Nanobody variants against holo-[acyl-carrier-protein] synthase

The target, holo-[acyl-carrier-protein] synthase from Eubacteriales: MYPGVDVIEIERVEQAFKRQPKLVERLFTERECKALKGKAVQSYAARFAGKEAILKTLGSELPGLSWHDIEILTNPSGEPIVYLSSRAMAKVSVRGGSQVRVSLSHNRTQAMAFAILT

The starting nanobody (VHH): DVQLVESGGGLVQPGGSLRLSCAASGFTISGYAMGWFRQAPGKEREFIGAISKKGDTTYYAVSEKGRFTISRDNSKNTLYLQMNSLRPEDTAVYYCAAALSIRFARYPEGYVYWGQGTLVTVSS

The predicted pose of the binder on its target:
Amino acid sequence: MYPGVDVIEIERVEQAFKRQPKLVERLFTERECKALKGKAVQSYAARFAGKEAILKTLGSELPGLSWHDIEILTNPSGEPIVYLSSRAMAKVSVRGGSQVRVSLSHNRTQAMAFAILT
Amino acid sequence: DVQLVESGGGLVQPGGSLRLSCAASGFTISGYAMGWFRQAPGKEREFIGAISKKGDTTYYAVSEKGRFTISRDNSKNTLYLQMNSLRPEDTAVYYCAAALSIRFARYPEGYVYWGQGTLVTVSS
Repeated sequence: MYPGVDVIEIERVEQAFKRQPKLVERLFTERECKALKGKAVQSYAARFAGKEAILKTLGSELPGLSWHDIEILTNPSGEPIVYLSSRAMAKVSVRGGSQVRVSLSHNRTQAMAFAILT
Repeated sequence: DVQLVESGGGLVQPGGSLRLSCAASGFTISGYAMGWFRQAPGKEREFIGAISKKGDTTYYAVSEKGRFTISRDNSKNTLYLQMNSLRPEDTAVYYCAAALSIRFARYPEGYVYWGQGTLVTVSS
């Protein structure tokens, strides 16, 4: 098992999106963008933290993946579900795992994520 | 009106040294990982290296190991690239960039802000 954790200031994400509107599509897949449509910036920031936390479970400081290699969606009960590209799954397998799970949270100013590779 | 402005480019002889600066305005670099890229004519933008928010961790492309040093001065809102033992193949436009995460900093799509570049010419 390998953990990863990340915390980010929501304002920093908000400012980046305001200044670079195309950044949303660079960070999130089409499916993620559809799921996030109409949600507050806190939800976007939590998913960004989620992708960072997931990358930290891979052990490499620069794992050579892009943002779209990791997709975080929700099931009908609201639980986050992680989908990994073939390239990302290969790195999970190198670490002896078969899946990654994530938990997301935020308060008024910060978003955070915890990930675990199992 | 977020800006990253590179400076310090110019003409230098092979074997020489050059120090590039990247001044940020409209935001503070202390919240960002920072990176350097270059683009030679007819080539794709190439990763040189990146530095963590606090400057305690640096990463360099294998081809640049030992010749280039990235540093930052968060109090001056400035990123630096020291280049030594320059060669004609180092001729390129050099770009600085800011990323929300060091983990995504190896590729250009991981960066949220970009400078316009400064030309370095190494001529024998």

The site on the target is largely helical. It includes a basic stretch (Arg12, Arg19, Arg26), hydrophobic side chains (Leu23, Phe48, Leu55, Trp67), the acidic Glu52, and loop residues from Ser60 to Ser66. Residues are numbered sequentially along each chain, not by an antibody scheme. Every structure and every verdict on binding here is computed, not measured. Each variant is made from, and compared with, the best design so far, called the reference.

1. Y111I replaces a CDR3 tyrosine whose backbone hydrogen-bonds to target Arg26. Predicted binding is improved, and the variant becomes the reference. Ile111 only grazes target Gln20, but elsewhere binder Ser101 meets target Trp67, binder Phe104 meets Phe48, and the backbone of binder Glu109 bonds to Gln20. The benefit may therefore be indirect, arising from how the loop settles.

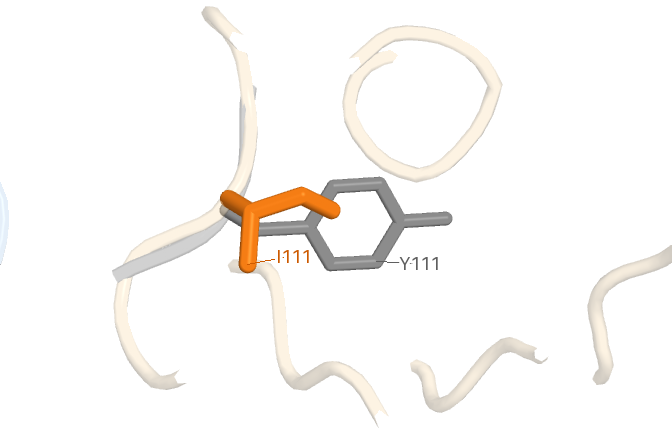
Y111I, with the old binder laid onto the new pose, the old side chain gray and the new one orange; target residues, blue in close-ups, are too distant to be drawn here. Each close-up shows one of several predicted models, with close polar atoms joined by dashes; a bond that most other predictions lack is treated as absent in the text.

2. G110N adds a side chain to a CDR3 position that just brushes target Leu23. The calculation favors it, and it is carried forward. Asn110 rests against Leu23 and hydrogen-bonds to target Arg26. A short polar group reaching the arginine plausibly outweighs the contacts lost elsewhere, including that of binder Phe104 with Phe48.

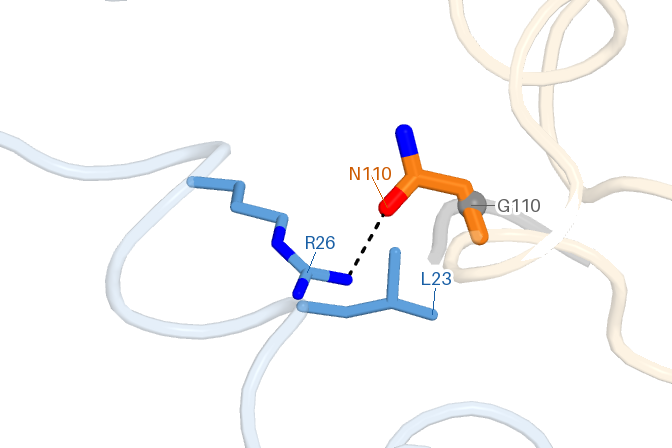
G110N, with target Leu23 and Arg26.

3. R103Y/N110D/I111Y alters CDR3, where Arg103 lies against target Leu55 and Trp67 and bonds to the Ser60 backbone, Asn110 contacts Leu23 and Arg26, and the Ile111 backbone bonds to Gln20. The variant is a better predicted binder and becomes the reference. In a shifted pose, Tyr103 sits among target Glu52, Leu55, Leu62 and Trp67, while Asp110 forms a salt bridge with Arg26 and a hydrogen bond to Trp67. The restored Tyr111 hardly reaches the target, and binder Phe104 moves from Leu23 and Leu27 to Leu55, Leu65 and Ser66. Both the ring among leucines and the new charge pair make chemical sense, but no single mutation can be credited.

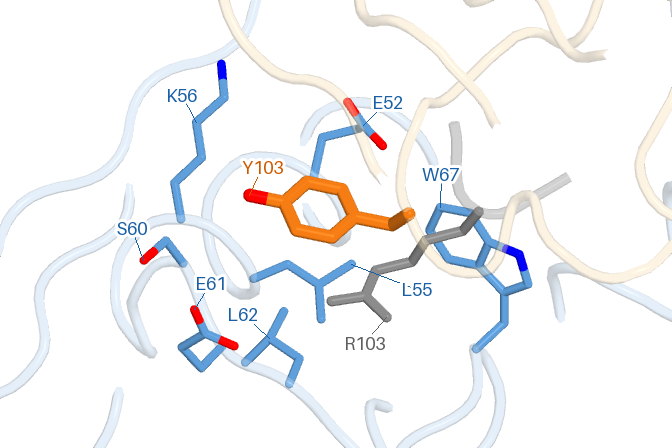
R103Y, with target residues including Glu52, Leu55, Leu62 and Trp67.

4. Y103R/F104H/D110F replaces the binder's two rings against target Leu55 and Trp67, along with the aspartate paired with Arg26. Predicted binding is greatly reduced. Arg103 keeps Leu55 and Trp67 but loses Glu52 and Leu62. His104 leaves Leu55 and hydrogen-bonds to Trp67 and the Leu65 backbone, while Phe110 lies against Arg26, Leu27 and Trp67. Poorer hydrophobic coverage around Leu55 and the missing salt bridge may both contribute.

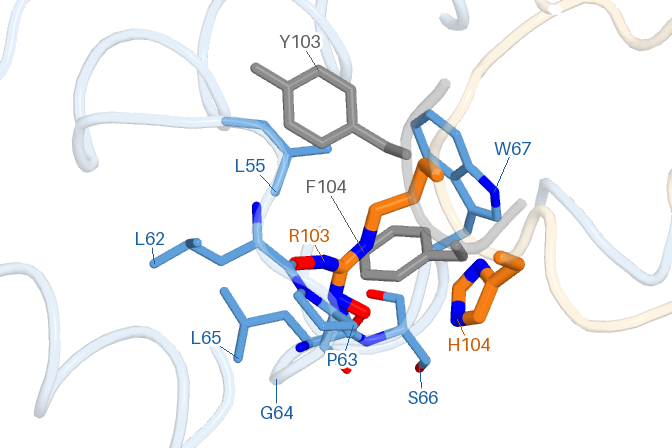
Y103R/F104H, with target Leu55 and the stretch from Leu62 to Trp67.

5. S101W puts an indole in place of a CDR3 serine that touches target Phe48 and Trp67 and hydrogen-bonds to Glu52. This is a far poorer predicted binder. Trp101 keeps both aromatic neighbors and reaches target Leu23 and Leu27, but the bond to Glu52 disappears, as does the one from binder Asp110 to Trp67. Extra hydrophobic contact apparently does not repay those losses.

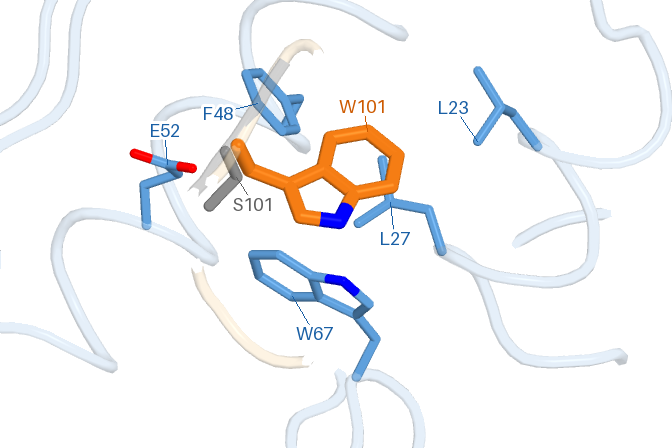
S101W, with target Leu23, Leu27, Phe48, Glu52 and Trp67.

6. S101I exchanges the same serine, and its hydroxyl bond to target Glu52, for a branched hydrocarbon. The calculation strongly disfavors it. Ile101 touches Phe48, Glu52 and Trp67, and binder Asp110 again loses its bond to Trp67. Covering a carboxylate without offering it a hydrogen bond is probably costly.

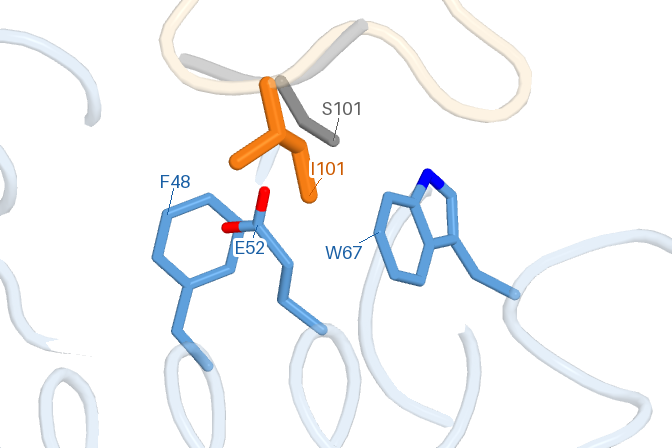
S101I, with target Phe48, Glu52 and Trp67.

7. Y103F/F104S/D110E removes the hydroxyl of Tyr103 and the ring of Phe104, both residues that lie against target Leu55 and Trp67, and lengthens the acid facing Arg26. Predicted binding is reduced. Glu110 preserves the salt bridge and the hydrogen bond. Phe103 leaves target Glu52 and Leu62 for Leu65 and Ser66, which Ser104 scarcely reaches. One ring seems unable to cover the surface that two did, although the mutations are not tested separately.

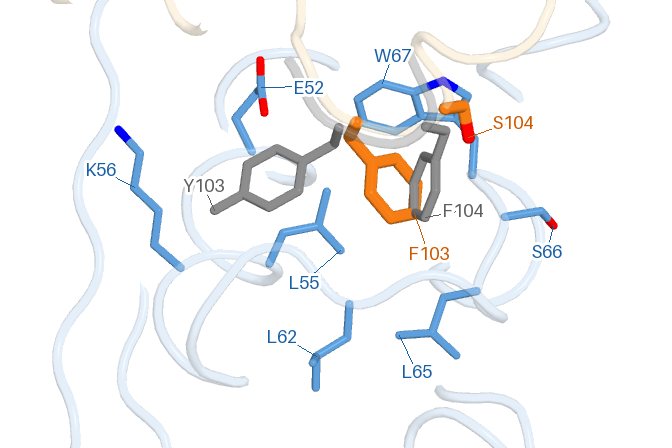
Y103F/F104S, with target residues including Leu55, Leu62, Leu65, Ser66 and Trp67.

8. Y113D substitutes an acid for the CDR3 tyrosine lying against target Arg19. The variant is a poorer predicted binder, even though Asp113 forms a salt bridge with that arginine. A ring along the arginine may be worth more than a charge pair that must compete with water.

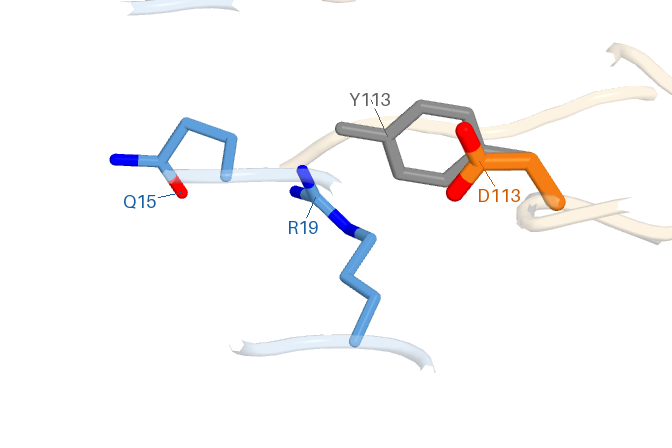
Y113D, with target Gln15 and Arg19.

9. F104W enlarges the CDR3 ring that contacts target Leu55, Leu65, Ser66 and Trp67. The mutation is disfavored by the calculation. Trp104 gives up Leu65, reaches Leu27 and Phe48, and hydrogen-bonds to Glu52. Meanwhile binder Ser101 loses Phe48 and Trp67, and binder Tyr103 loses Glu52, suggesting that the indole gains its contacts at its neighbors' expense.

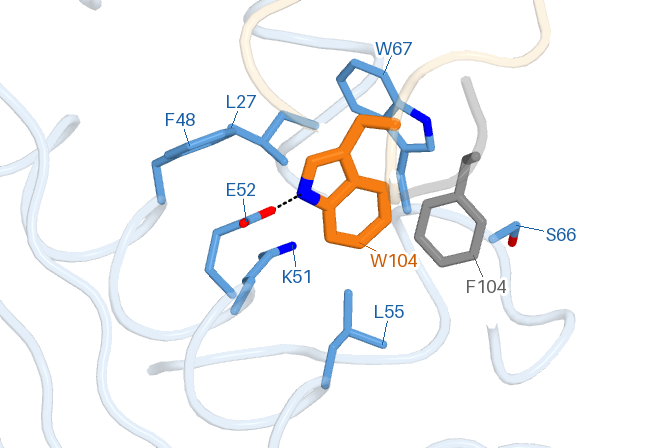
F104W, with target residues including Leu27, Phe48, Glu52, Leu55 and Trp67.

10. Y59V shortens a CDR2 residue that hydrogen-bonds to the backbone of target Ser60. Predicted binding is essentially unchanged, and the reference stays. Val59 has no lasting contact with the target, so the bond to Ser60 appears to contribute little.

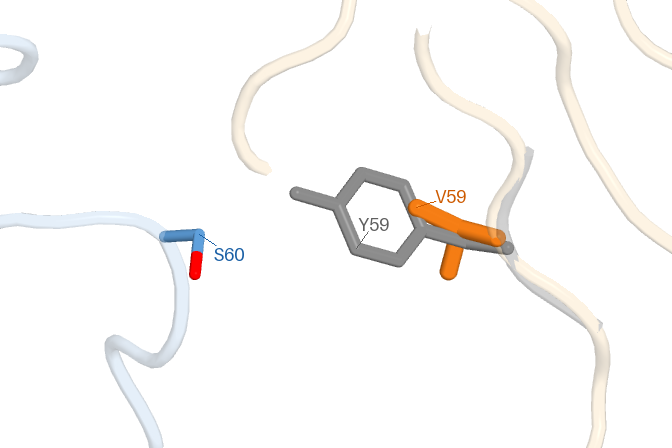
Y59V, with target Ser60.

11. S101E places a carboxylate where the binder's serine touches target Phe48 and Trp67 and bonds to Glu52. Predicted binding falls sharply. Glu101 contacts Phe48 and sits close to Glu52, so repulsion between the acids is a likely cause. The bond from binder Asp110 to Trp67 is also lost.

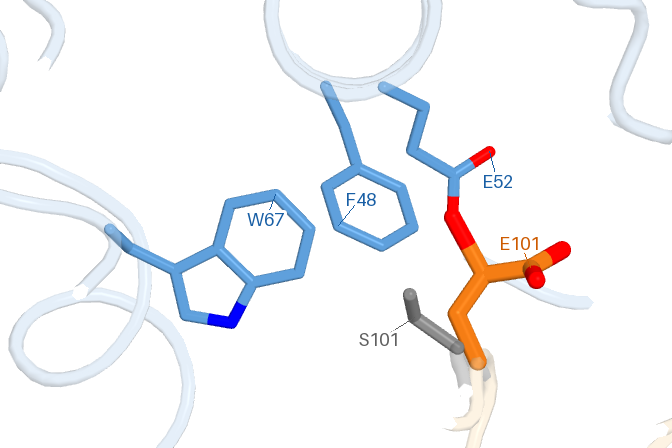
S101E, with target Phe48, Glu52 and Trp67.

12. Y32D replaces the CDR1 tyrosine that rests on target Arg12. The calculation disfavors the change. Asp32 makes a salt bridge with Arg12, and other contacts are unaltered. As at binder position 113, the broad face of a ring seems to suit the arginine better than a short acid does.

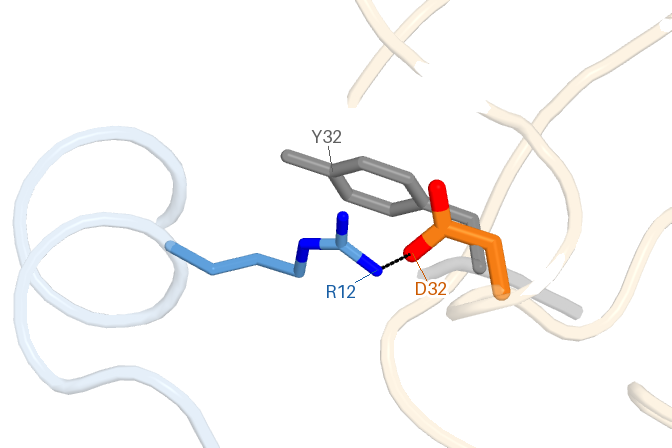
Y32D, with target Arg12.

13. S101K brings a long, positive side chain to the serine's place beside target Phe48, Glu52 and Trp67. The result is a much poorer predicted binder. Lys101 runs along Phe48 and Glu52 but forms its salt bridge with target Asp6. The hydrogen bond to Glu52 is gone, as is that of binder Asp110 to Trp67, so a complementary charge does not appear to make up for a poor fit.

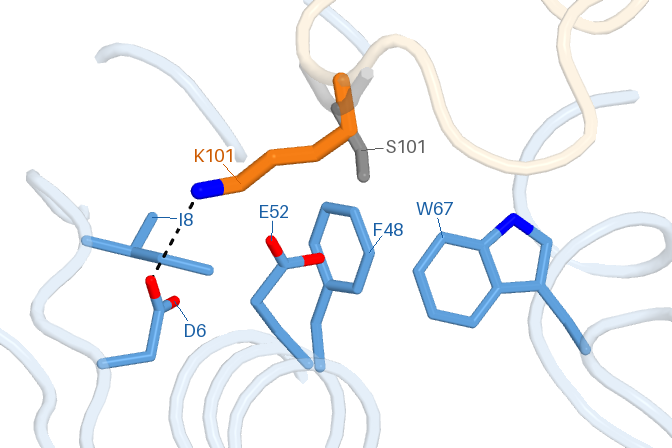
S101K, with target Asp6, Ile8, Phe48, Glu52 and Trp67.

14. S101H swaps the hydroxyl that bonds to target Glu52 for an imidazole. Predicted binding is reduced, though less severely than with the other replacements of this serine. His101 retains a hydrogen bond to Glu52, which may soften the loss. It no longer lies against Phe48 or Trp67, however, and binder Asp110 again loses its bond to Trp67.

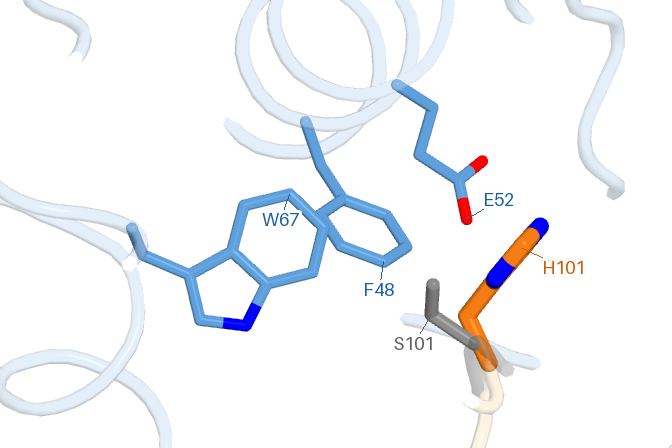
S101H, with target Phe48, Glu52 and Trp67.

15. Y113F takes the hydroxyl off the CDR3 ring that lies against target Arg19. The calculation shows no clear preference, and the reference is kept. Phe113 stays on Arg19 and also touches target Gln15. Together with Y113D, this suggests that the ring matters here and the hydroxyl is dispensable.

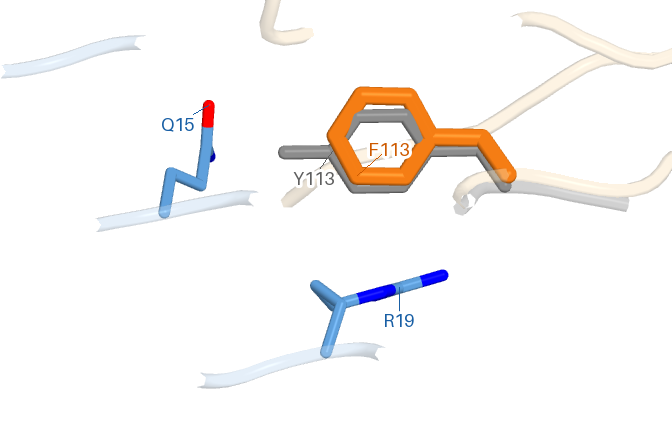
Y113F, with target Gln15 and Arg19.

The best design overall is variant 3: DVQLVESGGGLVQPGGSLRLSCAASGFTISGYAMGWFRQAPGKEREFIGAISKKGDTTYYAVSEKGRFTISRDNSKNTLYLQMNSLRPEDTAVYYCAAALSIYFARYPEDYVYWGQGTLVTVSS

It differs from the start by R103Y/G110D, since position 111 returns to tyrosine. It is a far better predicted binder than the start, and its interface is modelled with confidence.

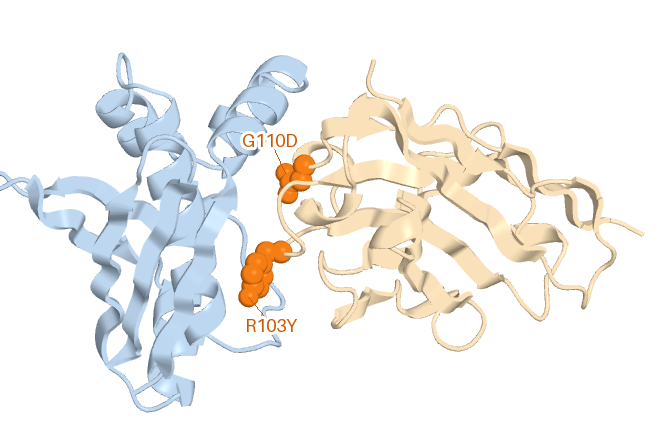
The whole final complex, with the target pale blue, the binder pale orange, and the side chains that differ from the start as orange spheres.

The predictions favor an interface carried mainly by CDR3. Binder position 101 suits a small hydrogen-bond donor: serine bonds to target Glu52 while fitting against Phe48 and Trp67, and every larger residue tried is disfavored. Positions 103 and 104 do best as tyrosine and phenylalanine over target Leu55, Trp67 and the adjoining loop, together with an acid at 110 facing Arg26, although most of that evidence comes from combined mutations. Aromatic rings at binder positions 32 and 113 are preferred against target Arg12 and Arg19. Binder Leu100 and Val112 add nonpolar contact around target Ala16 but are not varied, while Tyr59 and the hydroxyl of Tyr113 appear to matter little. The calculations argue against bulk or charge at 101, tryptophan at 104, and trading the rings at 32 or 113 for aspartate merely to gain a salt bridge.